Biochemist: A phenylalanine on one of the target's helices has binder side chains gathered all around it. The target is an LCCL domain-containing protein from Phanerochaetaceae, possibly just one domain of it, and the binder is a 67-residue minibinder with two helices.

The target sequence: MAVPANMTTLDLSGKYNQNKTLSNNTDIILSKQGVSYFVRMGINMGTLAVIVKHEHSSDGAETLAVDQSLSGGLGRTSQARTLDWEPRDTDSKFFGKTTIRTKRATIDDLENAWLREGWVEEACANGLILDSVQSEPKDGKTWCTDIVWGIEEIDGERRYTRHIAFTGPDGKETNARIVYDYLGPLN

The starting binder: PSKEEQDRFFDKTQAQFDYYMAEYDELMRRLREAGGKDPEIEKQIRKVEAKLIVLGAILGLHIWQYM

The predicted pose of the binder on its target:
């Protein structure tokens, strides 16, 4: 359930399950993003299984391939991220076009207190992963989700977590932490 | 699976969700007309809600990627 003792943010590769007991409920974030009631109910009751493939190519590119499914194998999605901070548009039926950017960031690069705190220092000596999602404007308003990926100690165990700093269309901020259980290495 | 396969599965799931949403809305209308209380209508509503929650979880995978 803890990540390996030598794991750092330089290689988060592994199989994970979301830990619903240790994670914050994200219902209000999803509501402000415009997600409908029954979809939110499904998300809140479902358990997310995640496979992370974290790679550094010989040309210096750093990539994350993330496969997600519901526990029990219902449905599957996959996404790739390149840690180059280049904006990449996605098109989804829930959000319309969103712009996603990903980079490795040091703690000093992060101004938001929630995104800076909690990390095990030796695990993030080479930085953290910042993933930023910006919504398409609707009626002149947007939402933004900044997510930092890292390793922190919870109840004496080193765990993979994500800190979410959400800014809604009304400008109000909501923080959340998503905690994962480590299930093993990639096969 | 390929992005194309994921998109087709999503579209199938969305169509099923839309079907059960229409069924849910009709059952809710019938419940209101019955005075807000009818054990058989309520039982059918719970069955449709269970379907919508499962389908909603599957649709939600396309949202989880951005949290």
């Amino acid at each position: 359930m803890a990540v390996p003792a030598n794991m750092t943010t330089l290689d988060l590769s592994g199989k994970y399950n979301q830990n619903k007991t240790l994670s914050n409920n994200t219902d209000i974030i999803l509501s402000k993003q415009g997600v409908s009631y029954f979809v939110r109910m499904g998300i809140n009751m479902g358990t997310l299984a995640v496979i992370v493939k974290h790679e550094h190519s010989s040309d210096g590119a750093e990539t994350l391939a993330v496969d997600q499914s519901l526990s029990g194998g219902l449905g599957r999605t996959s996404q790739a991220r390149t840690l180059d901070w280049e904006p990449r548009d996605t098109d989804s039926k829930f959000f319309g076009k969103t712009t996603i950017r990903t980079k490795r960031a040091t703690i000093d690069d992060l101004e938001n207190a929630w995104l800076r705190e909690g990390w095990v220092e030796e695990a993030c000596a080479n930085g953290l992963i910042l993933d930023s999602v910006q919504s398409e404007p609707k009626d002149g308003k947007t939402w933004c989700t900044d997510i930092v990926w890292g390793i922190e100690e919870i109840d004496g165990e080193r765990r993979y977590t994500r800190h979410i700093a959400f800014t809604g269309p009304d400008g109000k901020e909501t923080n959340a932490r998503i905690v994962y259980d480590y299930l093993g290495p990639l096969n | 699976p390929s992005k194309e396969e994921q998109d087709r599965f999503f579209d199938k799931t969305q169509a099923q969700f839309d079907y059960y949403m229409a069924e849910y809305d009709e059952l809710m209308r019938r419940l209101r007309e019955a005075g807000g209380k009818d054990p058989e209508i309520e039982k059918q509503i719970r069955k449709v809600e269970a379907k919508l929650i499962v389908l909603g979880a599957i649709l939600g995978l396309h949202i989880w990627q951005y949290m």

Structural biologist: That residue is target F38. All the structures and binding effects we discuss are computed predictions, not measurements.

Biochemist: In the first trial, does the binder swap E49V loosen the hold on the target?

Structural biologist: No, the predicted hold is about the same. On the binder's second helix, E49 rests against target F38, and so does valine, which suggests that this contact needs no charge. The starting design stays.

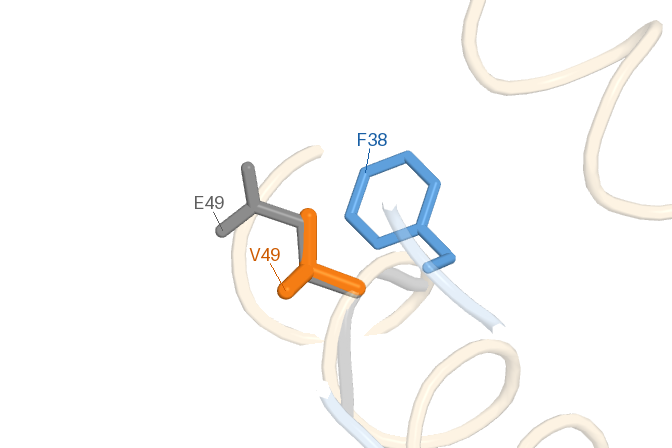
E49V beside target F38, with the old side chain gray, the new one orange and the target blue. Each close-up shows one of several predicted models, with close polar atoms joined by dashes; the text counts only contacts that most of the models share.

Biochemist: Which binds more tightly, the Q65M variant or the best design so far?

Structural biologist: Neither; they look equivalent in the predictions. Near the end of the second helix, methionine still touches target Q79, but the hydrogen bond to it disappears, as does a backbone bond to target R81. Those bonds appear dispensable here.

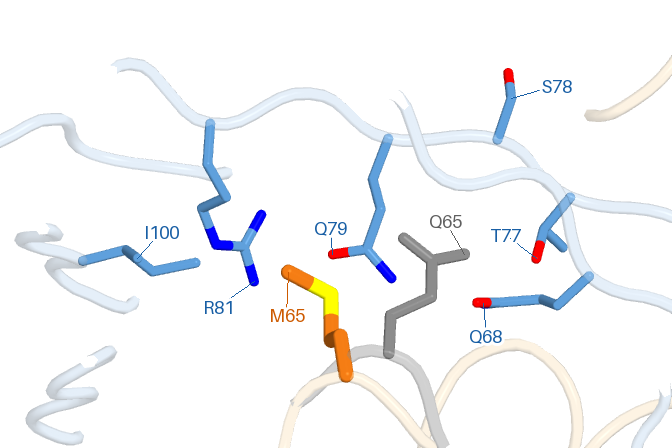
Q65M with its target neighbours, including Q79 and R81.

Biochemist: What happens to binding with Y24D and G56A together?

Structural biologist: Predicted binding gets far weaker. Aspartate loses the contact that Y24, on the first helix, makes with target F38. Alanine, like G56, only grazes target F38, V39 and G42, but binder F17 loses target V39. The new charge or crowding by the added methyl could be responsible; this trial cannot separate them.

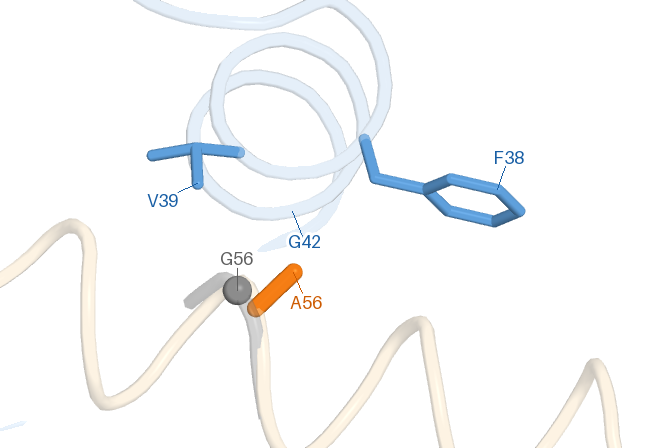
G56A facing target F38, V39 and G42.

Biochemist: Is F9I an improvement over the best design so far?

Structural biologist: No, it is predicted to be on par. The first-helix ring lies against target G75, while isoleucine finds no lasting partner. Binder L61 gains a backbone hydrogen bond to target T77, which may offset that loss.

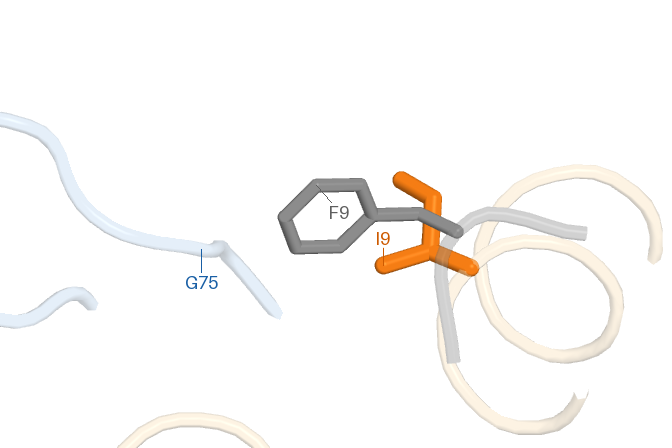
F9I near target G75.

Biochemist: How does F17Y affect affinity?

Structural biologist: It has no discernible effect on computed affinity. This first-helix ring still covers target F38 and V39, and the added hydroxyl bonds to target S36. A new hydrogen bond may merely replace one with water.

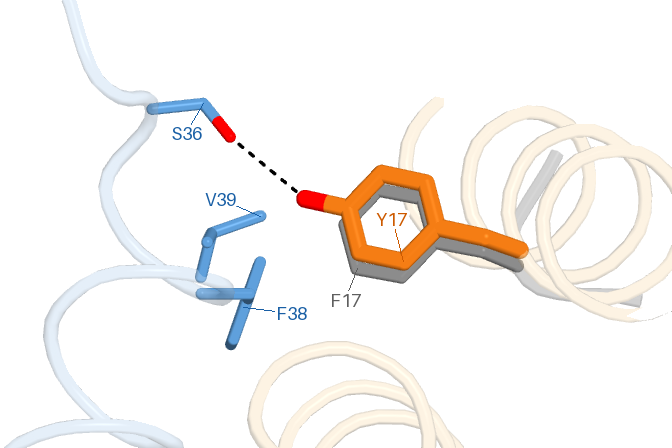
F17Y with target S36, F38 and V39.

Biochemist: Does pairing Q6N with I53K favour binding or disfavour it?

Structural biologist: It disfavours predicted binding. Binder Q6 touches target T77 and hydrogen-bonds to target S78; the shorter asparagine bonds to the backbone of target R76 instead. Binder F10 also shifts from target K93 and F94 to R76 and T77. Lysine at 53 keeps isoleucine's contacts with target M41 and M45, but brings a charge to those greasy side chains. Either swap could be costly.

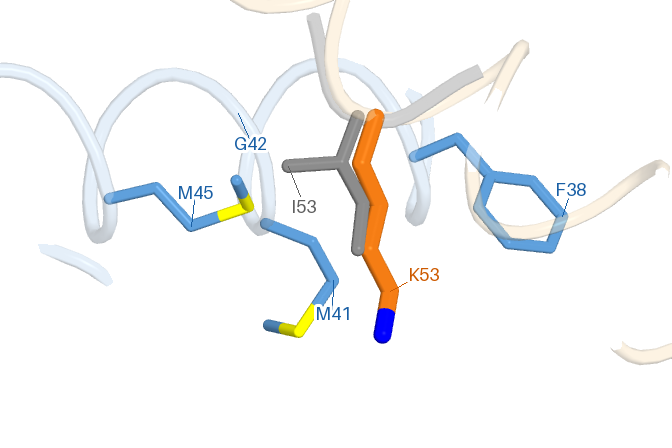
I53K among target F38, M41, G42 and M45.

Biochemist: Do I53W and Y66T together reduce the binder's hold?

Structural biologist: Yes, the modelled hold is greatly reduced. Tryptophan keeps target M41 and M45 and adds F38. At the end of the second helix, Y66 reaches target F95, I100 and V133, whereas threonine misses I100. A small side chain may leave that hydrophobic patch underfilled, though the bulky tryptophan could also contribute.

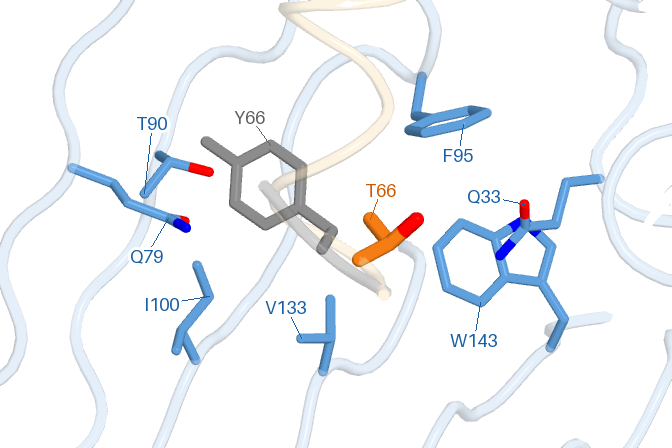
Y66T and surrounding target residues, including F95, I100 and V133.

Biochemist: Compare H62F with the best design so far, which is still the starting one. Which binds more tightly?

Structural biologist: The H62F variant, by prediction, so it is carried forward. Both rings sit against target T77 from the second helix. Now binder L61 also touches that threonine and forms a backbone hydrogen bond to it, while binder L59 trades target F94 for V39. The less polar ring may seat this stretch better. The L61 bond alone is an unlikely explanation, since it also appears with F9I.

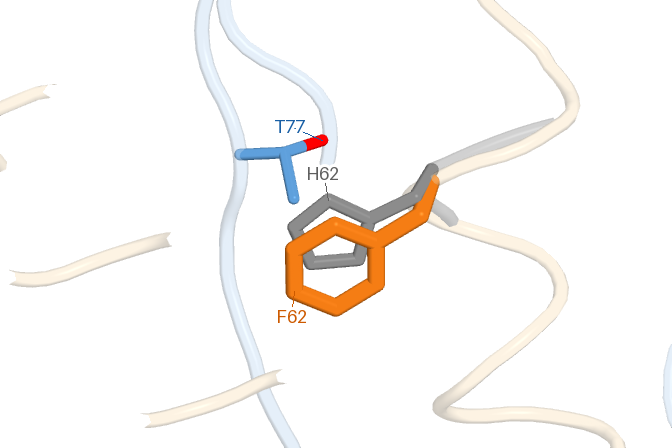
H62F against target T77.

Biochemist: What happens if we add L59W and Y66T?

Structural biologist: Binding is expected to get much weaker. On the second helix, tryptophan keeps leucine's contact with target V39 and adds K93 and F94. Threonine retains only target F95, giving up the hydrogen bond tyrosine now makes to target T90 and its contacts with target S92, T98, I100 and V133. Binder Q6 also lets go of target T77 and S78. Added bulk, lost bulk or both could be to blame.

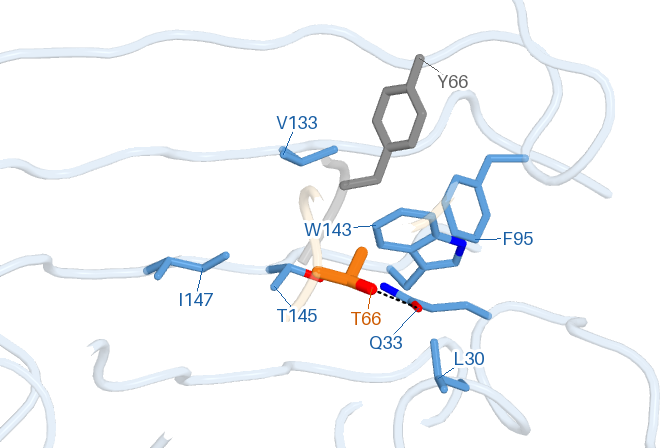
Y66T amid target residues including F95, V133 and W143.

Biochemist: Is I41L an improvement?

Structural biologist: No, the predictions put it level. Neither side chain at this second-helix position makes lasting contact with the target, so the interface probably notices little.

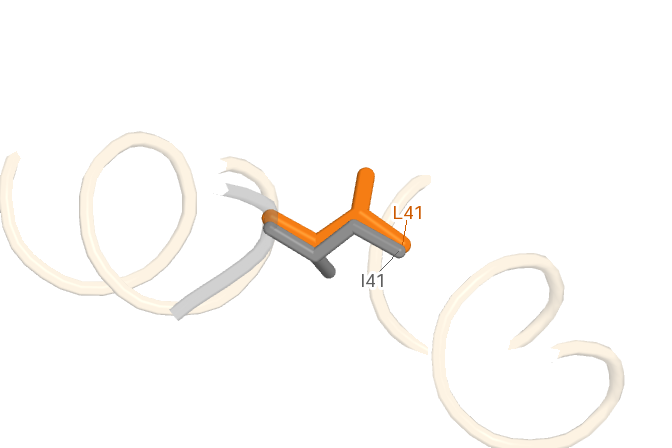
I41L, with no target residue near enough to draw.

Biochemist: What does Y24N do to affinity?

Structural biologist: Modelled affinity hardly changes. Asparagine only brushes target F38, where tyrosine lies against it. The ring therefore seems expendable, which points to the aspartate's charge or G56A as the trouble in the earlier pair.

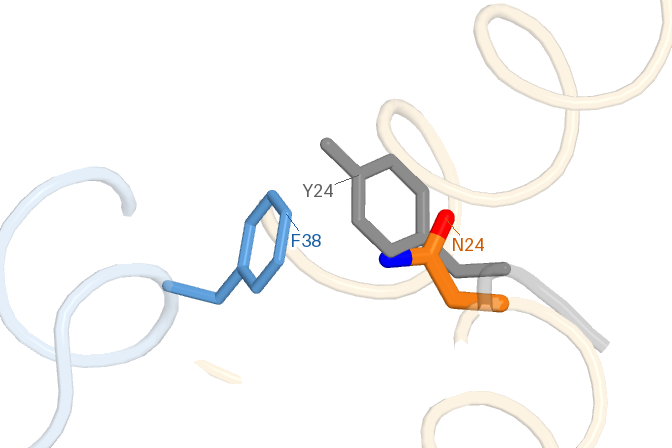
Y24N next to target F38.

Biochemist: Do I63V and W64Q together favour binding or disfavour it?

Structural biologist: They favour it in the predictions, and both join H62F in the best design so far. Late in the second helix, valine keeps isoleucine's contacts with target V35, F94 and F95 and adds I43. Glutamine touches target I43 and L48, giving up tryptophan's contacts with target Q18, Q68 and I178 and its hydrogen bond to target Y180. Binder P1 and Q65 gain hydrogen bonds to target S78. Smaller side chains may let the helix end settle more comfortably.

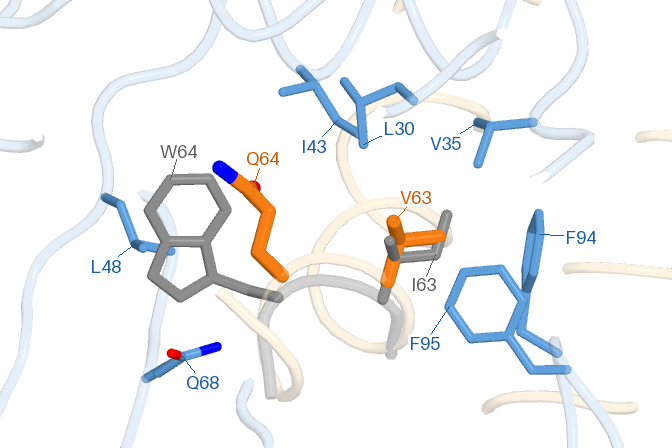
I63V and W64Q with target residues including V35, I43, L48, F94 and F95.

Biochemist: Does combining D11E with I58W weaken the hold?

Structural biologist: No, the computed hold is essentially unaffected. Glutamate loses D11's salt bridge to target K93, but binder D7, a helical turn away, takes it over and may compensate. At 58, tryptophan exchanges target L74 for L70, one leucine for another. Neither swap is kept.

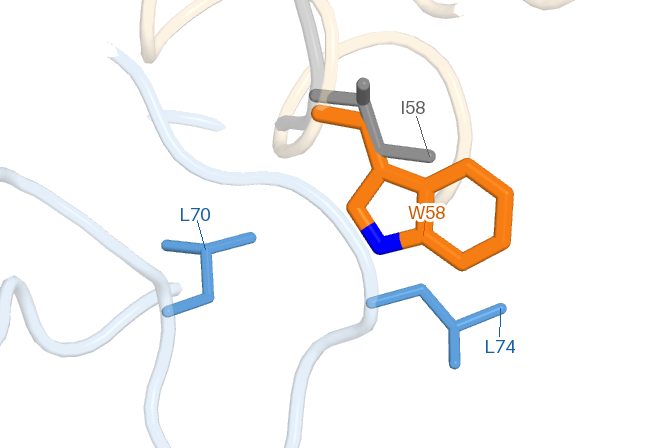
I58W near target L70 and L74.

Biochemist: Which binds more tightly, the reversal V63I or the best design so far?

Structural biologist: Neither is predicted to have an edge, so valine stays. Both side chains touch target V35, I43, F94 and F95. Since restoring isoleucine makes little difference, W64Q probably accounts for the gain from that pair.

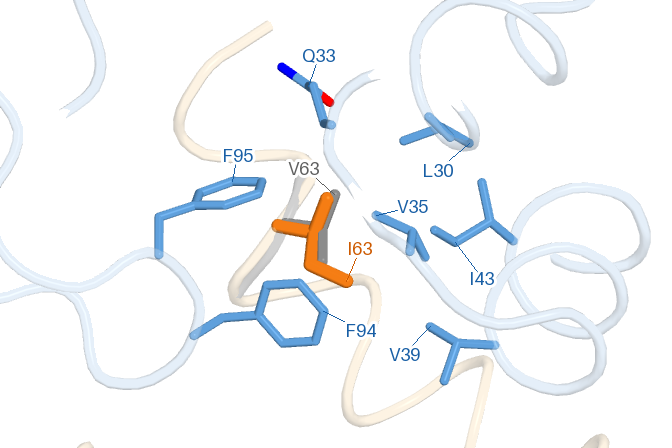
V63I among target residues including V35, I43, F94 and F95.

Biochemist: What happens with L59W by itself?

Structural biologist: Predicted binding falls sharply. Tryptophan keeps target V39 and adds F94, while binder I53 loses target M45. The large ring may wedge the helix out of position. This swap is damaging enough alone that its earlier pairing says little about Y66T.

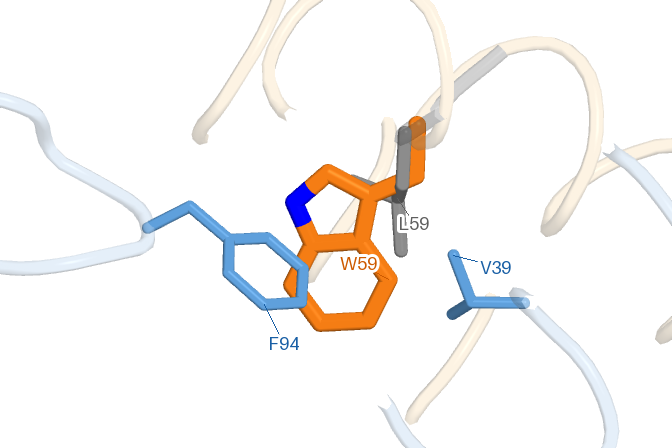
L59W beside target V39 and F94.

Biochemist: Is E49N with G56D an improvement?

Structural biologist: No, it is a large predicted step backward. Asparagine loses E49's contact with target F38. Aspartate presses against target F38 and V39, which glycine only skims, and binder F17 loses target V39, just as in the G56A pair. I suspect there is little room for a side chain at 56, especially a charged one against hydrophobic residues, but neither swap is isolated.

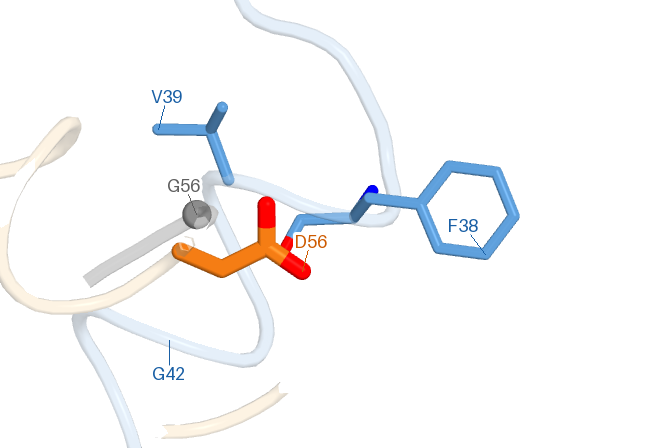
G56D facing target F38, V39 and G42.

Biochemist: How does Y66F affect affinity?

Structural biologist: There is no discernible predicted effect. The hydrogen bond to target T90 goes, while the ring stays against target S92, F95, I100 and V133. The hydroxyl appears optional.

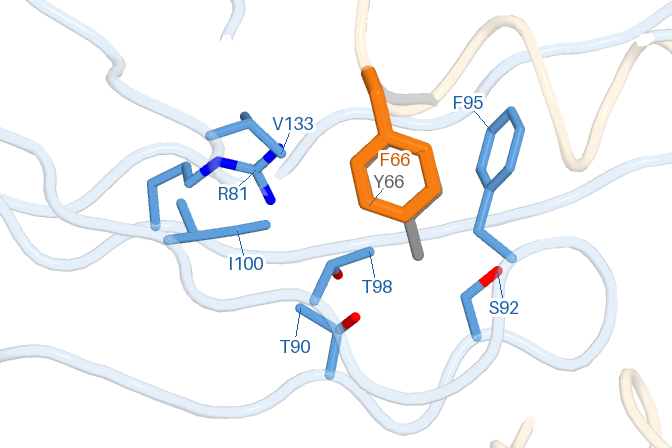
Y66F with target residues including T90, S92, F95, I100 and V133.

Biochemist: Does P1Q favour binding or disfavour it?

Structural biologist: Neither, the predictions suggest. At the binder's tip, proline touches target R76 and its backbone bonds to target S78, whereas glutamine only grazes that strand. These terminal contacts seem to contribute little.

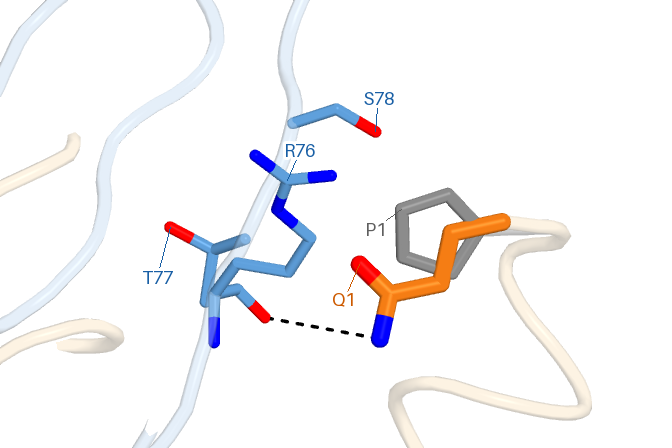
P1Q alongside target R76, T77 and S78.

Biochemist: Which design comes out best overall?

Structural biologist: The one carrying H62F, I63V and W64Q. It is predicted to bind far better than the starting design, and its interface is modelled with confidence.

Its sequence: PSKEEQDRFFDKTQAQFDYYMAEYDELMRRLREAGGKDPEIEKQIRKVEAKLIVLGAILGLFVQQYM

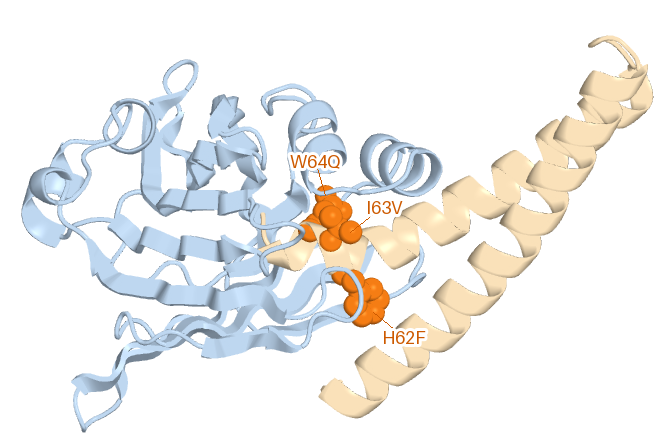
The final complex, with the target pale blue, the binder pale orange and the side chains changed by H62F, I63V and W64Q as orange spheres.

Biochemist: So what does this target want from a binder?

Structural biologist: The predictions favour a largely hydrophobic face with carefully sized side chains. Binder F17, M21 and L52 gather around target F38, I53 covers target M41 and M45, and L61 lies against target L70 and its neighbours. On the polar side, binder Q6 bonds to target S78, and an acidic residue at 7 or 11 pairs with target K93.

The predicted gains lie late in the second helix: phenylalanine at 62 against target T77, and glutamine rather than tryptophan at 64 beside target I43 and L48. Valine or isoleucine suits 63, and tyrosine or phenylalanine suits 66. Binder positions 1, 9, 24, 41, 49 and 65 each tolerate the single swap tried there.

The clearest thing to avoid is tryptophan at 59, where leucine fares much better. With less certainty, because the evidence comes from paired swaps, the predictions also favour keeping glycine at 56, an aromatic ring at 66, glutamine at 6 and isoleucine at 53. Overall, they seem to reward a comfortable fit more than extra contacts.